The target is a bacterial FMN-binding negative transcriptional regulator.

Target sequence: MYLPKYYEVTNRLKLFDFMKSNNFGILFSHTGEEPMANHLPFIIDDAGGDNGLILGHMAKANRQWRFADGQQVMVVFHGPHAYVSPTWYQGGEAVPTWNYTAVHANGIFTASDDPVVMREMVERLTVQHEESQPQPWKMDFSTRYAEQMMKRVVAFKIEITSLQGKWKLSQNQSDVRRERVTAKLGSSEHEGDQQVARLMEEDMSE

Starting minibinder: MFEEILASIESDNELFEYLESLFEQAFEDSGSDVSDEDEEEYRSLIKFLQAHFDPEEAVVIVAEIVEDMR

Co-folded model of the target and the binder:
């Protein structure tokens, strides 16, 4: 990741909170011939292993796990992003840019088709997404149909070896310029712009 | 093949109905009656698959399950 010091985030709690809040990420791997990528929901286990674990599952028909097993991979977690117009600075030299947040997690991918591991992980992911609902939906994994599905799914873990966090939020600009950008994004009709404005407000309050 | 079917599906409900039809056809092909319990169970599986997998993956998983029912 290209990571100027202005935008670097190294705080472990902040990095893990970001990954948990933006847990639908991109798994990058390489077959030896070409790159592969898949969009997947992840479970973030900040207590597992030496540096934390990223857990997931995919269909066995998804070839990525076959090439990634035992290999180094990268997961990209992407937050909101917004275009920043230089006209919002109201003077001085300026160029257009983008504000955004992202975390890159590098680690070692290990696949498992153990039914116990599979069941535990899919149950955890279901709970994570349904726990906020008034009447949480859940599946009975003891049915013959669930058993047949488990034959077609693979679980994986990624043992994290490094984390790189980037919060590009105009930190290189003056306080006045940052306030003007935040006001423009906050008044936008686009939800992504509003989300970036909230992140800028949080960053400026620290 | 699945790409053409998926291209014609415009909603999550249409995908659900398509996946359900794969189970229904497999029961017809095997000459087996569908119990209320069977129907509840495979409908629950379809909902889980739609929540956790891309449509292409869900179709492949269901197609393989129903093939094994023959």
């Amino acid at each position: 990741m290209y990571l100027p010091k202005y935008y670097e985030v190294t705080n472990r709690l902040k990095l893990f909170d970001f990954m948990k809040s933006n847990n639908f990420g991109i798994l990058f791997s390489h077959t030896g011939e070409e790159p592969m990528a898949n969009h997947l929901p992840f479970i973030i286990d900040d207590a597992g292993g030496d540096n934390g674990l990223i857990l997931g599952h995919m269909a066995k028909a998804n070839r990525q796990w076959r090439f990634a097993d035992g290999q180094q991979v990268m997961v990209v977690f992407h937050g909101p992003h917004a275009y920043v117009s230089p006209t919002w600075y109201q003077g001085g030299e300026a160029v257009p840019t983008w504000n955004y947040t992202a975390v890159h997690a590098n680690g070692i991918f290990t696949a498992s088709d153990d039914p116990v591991v599979m069941r535990e992980m899919v149950e955890r992911l279901t709970v994570q997404h349904e726990e906020s609902q008034p009447q949480p939906w859940k599946m009975d994994f003891s049915t013959r149909y669930a058993e047949q599905m488990m034959k077609r799914v693979v679980a994986f873990k990624i043992e994290i070896t490094s984390l790189q966090g980037k919060w590009k939020l105009s930190q290189n600009q003056s306080d006045v310029r940052r306030e003007r950008v935040t006001a423009k994004l906050g008044s936008s009709e686009h939800e992504g712009d509003q989300q970036v404005a909230r992140l800028m407000e949080e960053d400026m309050s620290e | 093949m699945f790409e053409e079917i998926l291209a014609s599906i415009e909603s999550d409900n249409e995908l659900f109905e398509y996946l359900e039809s794969l189970f229904e056809q497999a029961f017809e092909d095997s000459g087996s009656d569908v119990s209320d319990e069977d129907e509840e169970e495979y409908r629950s599986l379809i909902k889980f698959l739609q929540a956790h997998f891309d449509p292409e993956e869900a179709v492949v998983i269901v197609a393989e399950i129903v093939e094994d029912m023959r």

All structures and outcomes here were computed, so each verdict reflects a prediction and not an assay.

The first variant, F48D+E64Q, scored below the starting design and could not be placed reliably on the target. Binder F48 had rested among the target's V122, W137, M139, F141 and M149, while binder E64 had formed a salt bridge with target R152. A carboxylate probably suited that hydrophobic patch poorly, although neutralizing position 64 may also have cost something.

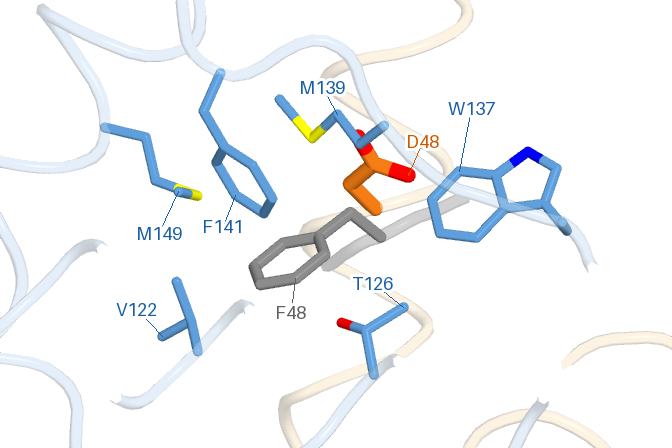
F48D laid onto the earlier pose near target V122, W137, M139, F141 and M149, with the old side chain gray, the new one orange and target residues blue. The close-ups each come from a single predicted structure, whose polar contacts are dashed; the text goes by what most predictions agree on, which may be fewer bonds.

K47R left predicted affinity essentially unchanged. Lysine and arginine both only grazed target W137, and the starting sequence remained the working design.

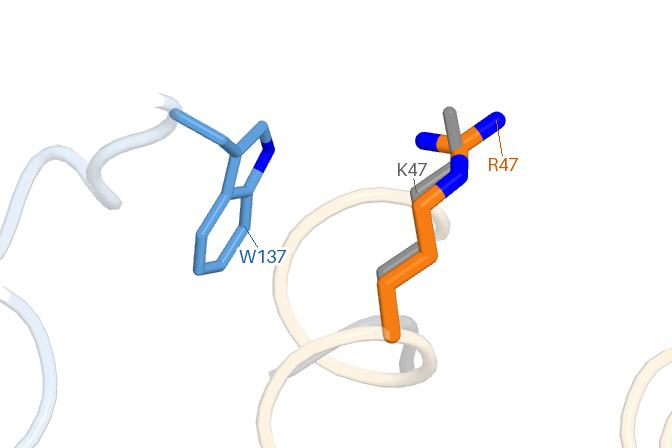
K47R beside target W137.

S44D+L45V+D68E was expected to enhance affinity and became the working design. In binder helix 3, S44 had hardly reached target W137 and M139, whereas aspartate lay against both and hydrogen-bonded to W137. V45 kept the leucine's contacts with target M139, Y145 and M149. In helix 4, the longer E68 retained the salt bridge to target R152 and also reached Q148. Some contacts elsewhere lapsed, including the hydrogen bond from binder E57 to target N62, and this variant alone could not apportion the gain.

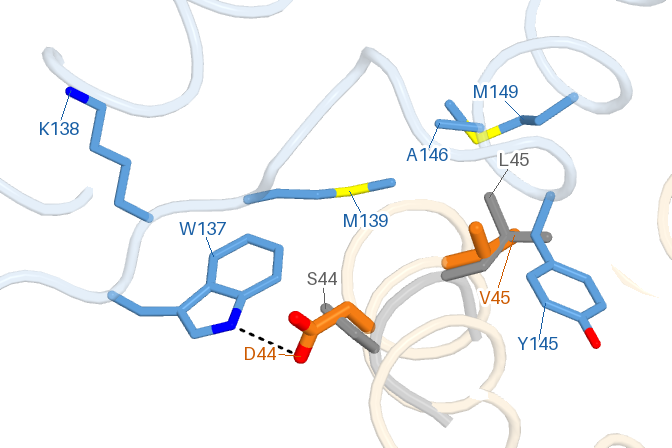
L45V and S44D with target W137, M139, Y145 and M149.

With E40K+D44A, predicted affinity decreased, and no dependable binding mode emerged. Binder E40 had no persistent partner on the target, but alanine at 44 could not accept the hydrogen bond from target W137. That loss was a plausible cause, though the charge reversal at 40 could not be excluded.

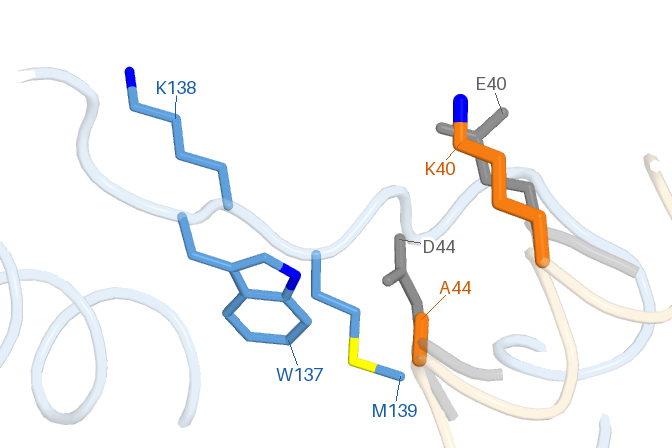
D44A and E40K with target W137, K138 and M139.

The reversion D44S also scored below the working design. Serine again only brushed target W137 and M139, giving up the hydrogen bond and the packing. As a single mutation, it showed that the aspartate contributed in its own right, and D44 stayed.

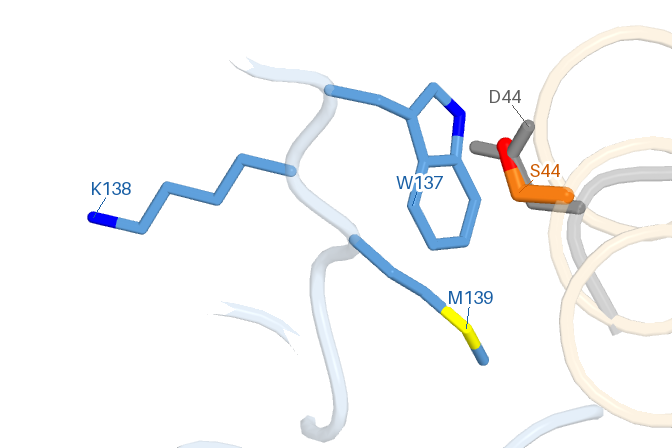
D44S near target W137, K138 and M139.

F48Y increased predicted affinity greatly and was carried forward. The ring kept its place against target V122, M139, F141 and M149, regained W137, and now hydrogen-bonded to target H57. Nearby, binder H52 picked up packing and a hydrogen bond with target H129. Tyrosine apparently suited the site because it preserved the aromatic surface while offering a hydroxyl to a histidine bordering the hydrophobic patch.

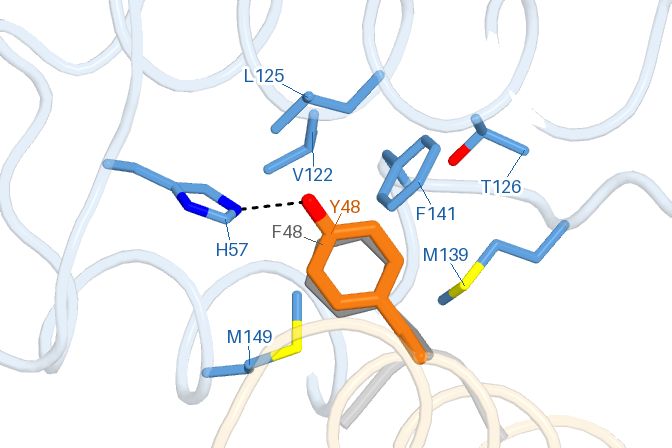
F48Y among target H57, V122, M139, F141 and M149.

Y42F+D44E+V45L was expected to hurt badly, conservative as each mutation was. F42 still leaned on target Y145, E44 still hydrogen-bonded to target W137, and L45 exchanged target A146 for M139. Binder M69 lost touch with target Y145, but such modest changes did not explain so large a drop.

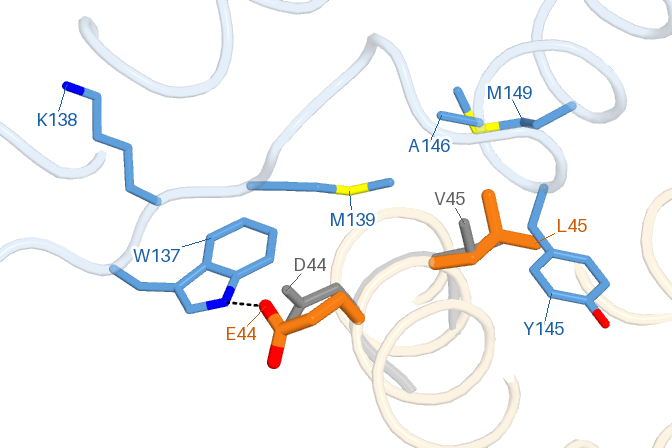
V45L and D44E with target W137, M139, Y145, A146 and M149.

D44E+Y48F+F53E+V60M scored far below the working design, and its position on the target was uncertain. Y48F removed the hydroxyl that had bonded to target H57. F53E put a charge in the binder loop where a ring had covered target H57, M58, A59 and V153. Either could have been damaging, but neither was separated from the other mutations.

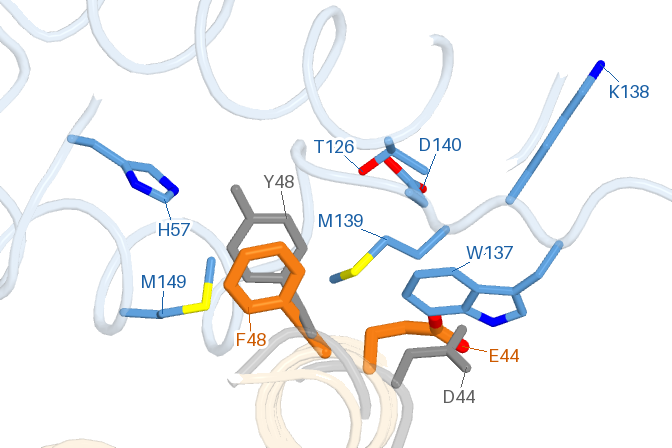
Y48F and D44E laid onto the earlier pose, with target H57, W137, M139 and M149.

Predicted affinity also fell steeply with N13L+S32E+Y42R+Y48F. Binder positions 13 and 32 made no lasting contact before or after, and R42 still lay against target Y145. F48 stayed in the hydrophobic patch but lost target H57 and W137, while the hydrogen bonds from binder D38 to target Y145 and from binder H52 to target H129 disappeared. This thinning of polar contacts may have accounted for the decline.

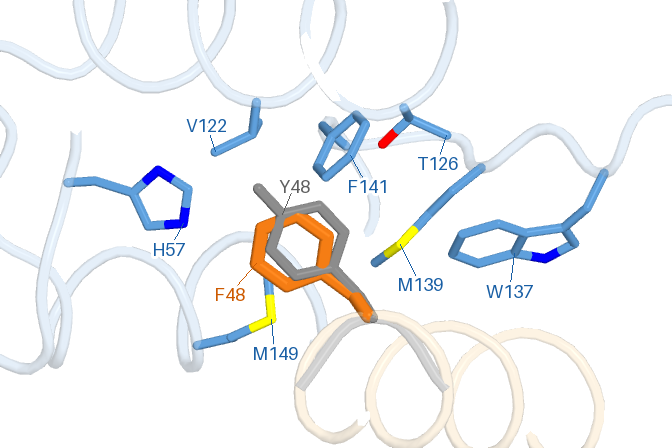
Y48F with target H57, V122, W137, M139, F141 and M149.

L22I+V60I was expected to help, and both mutations joined the working design. Binder V60 had made no regular contact, but isoleucine, one carbon larger, reached from helix 4 to target A61. Residue 22 in binder helix 2 stayed out of the interface. The new hydrophobic contact was the more visible explanation, although I22 could have acted through the binder's own fold.

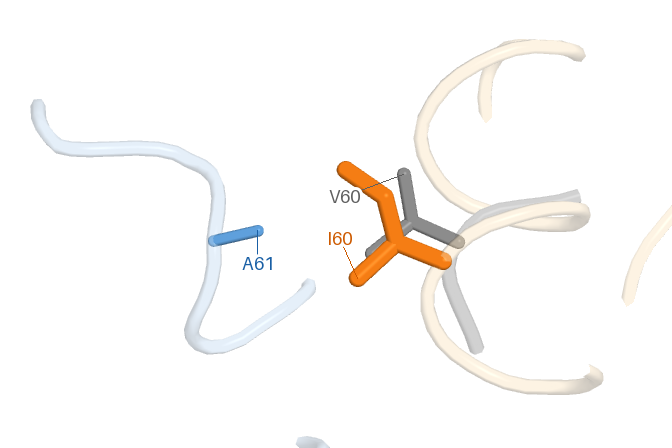
V60I beside target A61.

F2H scored about level with the working design and was not kept. Neither side chain at this position in binder helix 1 engaged the target consistently.

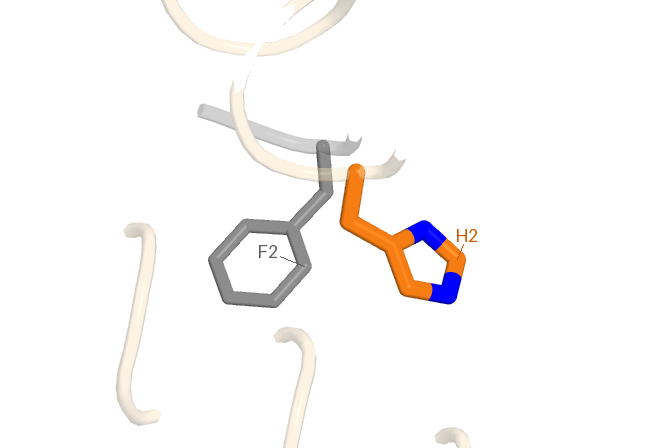
F2H, with no target residue close enough to be drawn.

D38G+H52N+I65M+E68Y was expected to reduce affinity sharply. Glycine gave up the aspartate's hydrogen bond and most of its contact with target Y145, and may have loosened helix 3. Y68 still lay against target Q148 and R152 but could not form a salt bridge, and binder E64 lost its bridge to R152 as well. N52 hydrogen-bonded to target H129 and M65 added target Y145, yet these gains apparently could not offset the loss of the acidic contacts.

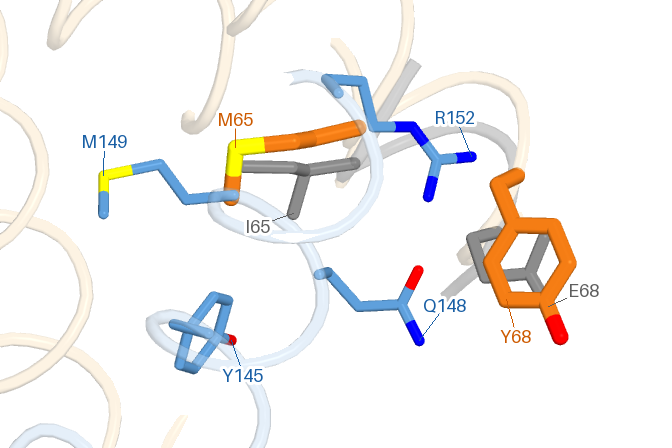
I65M and E68Y with target Y145, Q148, M149 and R152.

Restoring three starting residues with D44S+V45L+Y48F caused a large decrease in predicted affinity. L45 touched the same target residues as valine had, but S44 largely let go of target W137 and M139. F48 kept its hydrophobic neighbors and lost the bond to target H57. The result agreed with the earlier single mutations at 44 and 48.

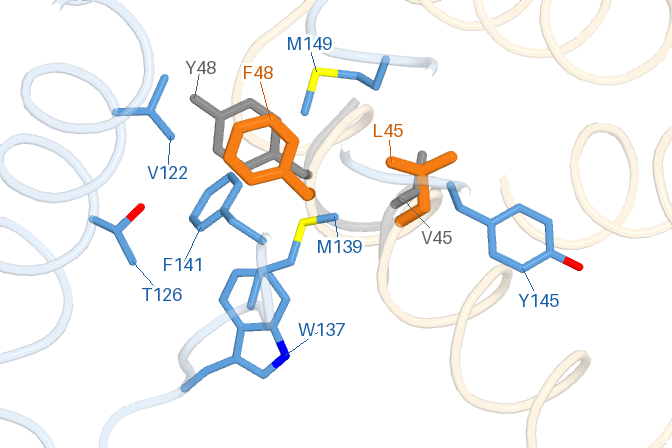
Y48F and V45L among target V122, W137, M139, F141, Y145 and M149.

D44P+Y48F likewise scored far below the working design. Proline made only glancing contact with target W137 and M139 and, lacking a backbone NH, probably strained helix 3. F48 lost the bond to target H57 along with contact to W137 and F141, so the damage could not be assigned to proline alone.

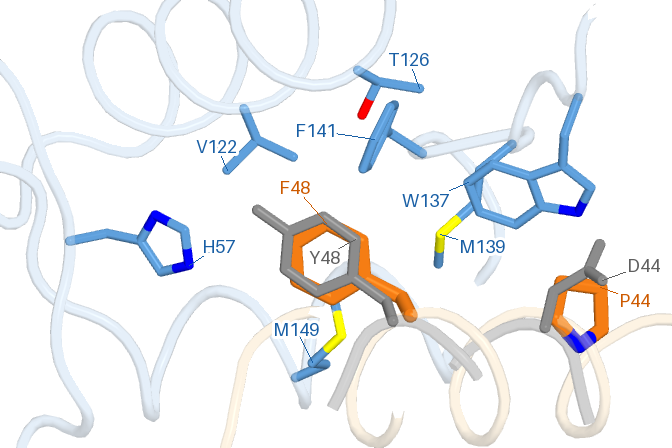
Y48F and D44P with target H57, V122, W137, M139, F141 and M149.

L49Y+I65W was expected to hurt severely, and it yielded no convincing complex. Binder L49 and I65 had both rested on target M149, with I65 also meeting target Q148. Two bulky aromatics may have overfilled that space or disturbed the packing between the binder's helices.

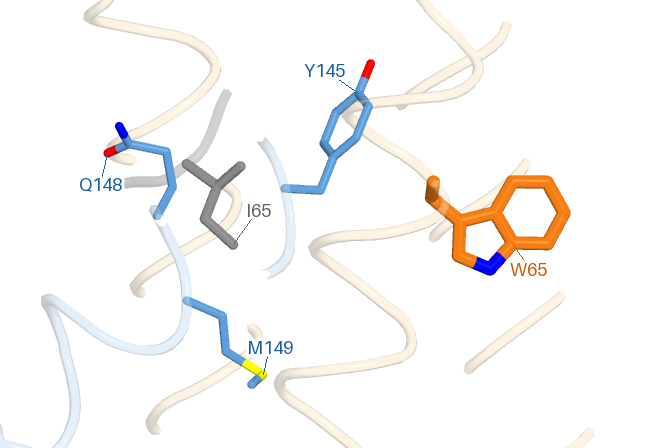
I65W laid onto the earlier pose, near target Y145, Q148 and M149.

With M1S+E3K+V34P+M69F, predicted affinity increased, and all four mutations were retained. Only position 69, near the binder's C terminus, contacted the target steadily. Methionine had touched target Y145 alone, whereas phenylalanine spread across R144, Y145 and Q148. The broader ring was a reasonable source of the gain, though indirect effects, such as P34 stiffening a binder loop, remained possible.

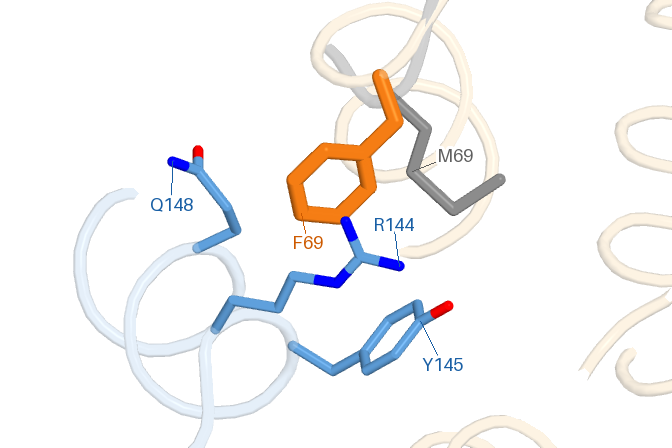
M69F with target R144, Y145 and Q148.

F23Y+E41N+E57Y scored far below this new working design. Y23 kept its contact with target Y145, and N41 with T143 and Y145. Y57 lay across target A59, A61 and N62 but lost the glutamate's hydrogen bond to N62, and binder H52 disengaged from target H129. Those losses, or the removal of two negative charges, may have outweighed the added packing.

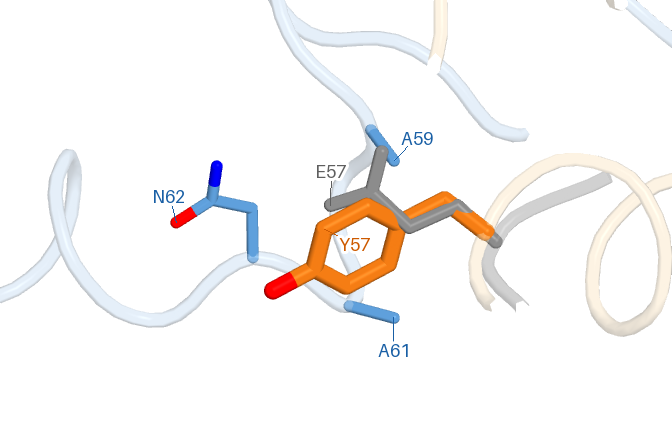
E57Y beside target A59, A61 and N62.

L49E was expected to reduce affinity greatly, leaving the binder without a well-defined placement. Leucine had sat against target M149, and a carboxylate there would probably have had to shed its water with no compensating partner.

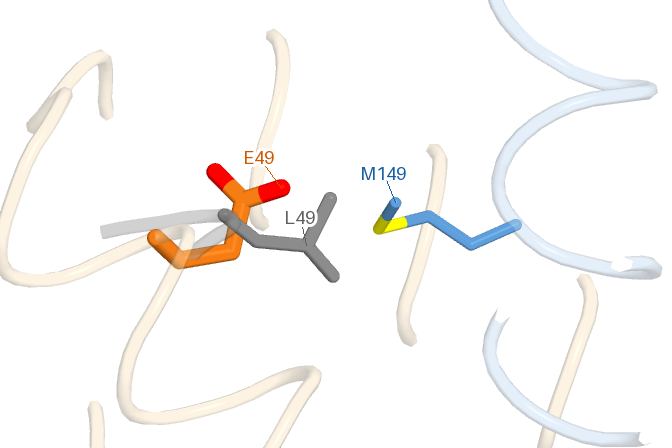
L49E laid onto the earlier pose, next to target M149.

The best design overall therefore carried M1S+E3K+L22I+V34P+S44D+L45V+F48Y+V60I+D68E+M69F. It scored far above the starting design, and its interface was predicted with confidence.

Final sequence: SFKEILASIESDNELFEYLESIFEQAFEDSGSDPSDEDEEEYRDVIKYLQAHFDPEEAVIIVAEIVEEFR

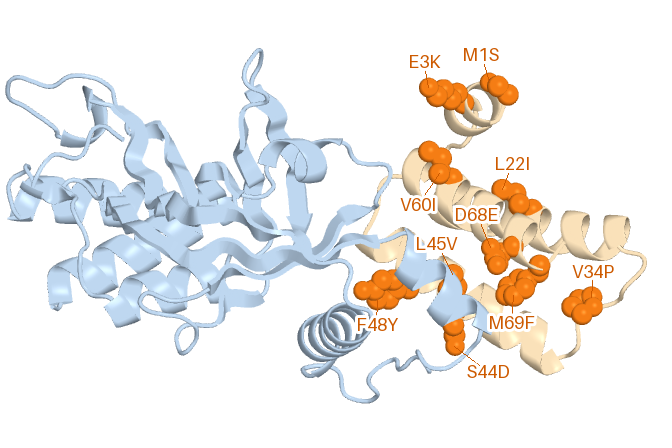
The whole final complex, with the target pale blue, the binder pale orange and side chains that differ from the start as orange spheres.

Against this target, the predictions favored a hydrophobic face on binder helices 3 and 4, bordered by well-placed polar groups. The clearest preferences, each isolated by a single mutation, were tyrosine at 48 to cover the hydrophobic patch and bond to target H57, aspartate over serine at 44 beside target W137 and M139, and leucine over glutamate at 49 against target M149. The favored design also had aliphatic V45 and I65 around target M149, an aromatic F53 over target H57 and V153, I60 reaching target A61, and F69 against target Y145. Its polar contacts ran from binder D38 to target R144 and Y145, from H52 to target H129, from E57 to target N62, and from E64 and E68 to target R152, although support for all these further positions came only from combined mutations.

The predictions disfavored acidic residues in the hydrophobic center and every variant that removed the hydroxyl at 48. They also went against combinations that put large aromatics at 49 and 65, introduced glycine or proline into helix 3, or stripped acids from the edge of the interface.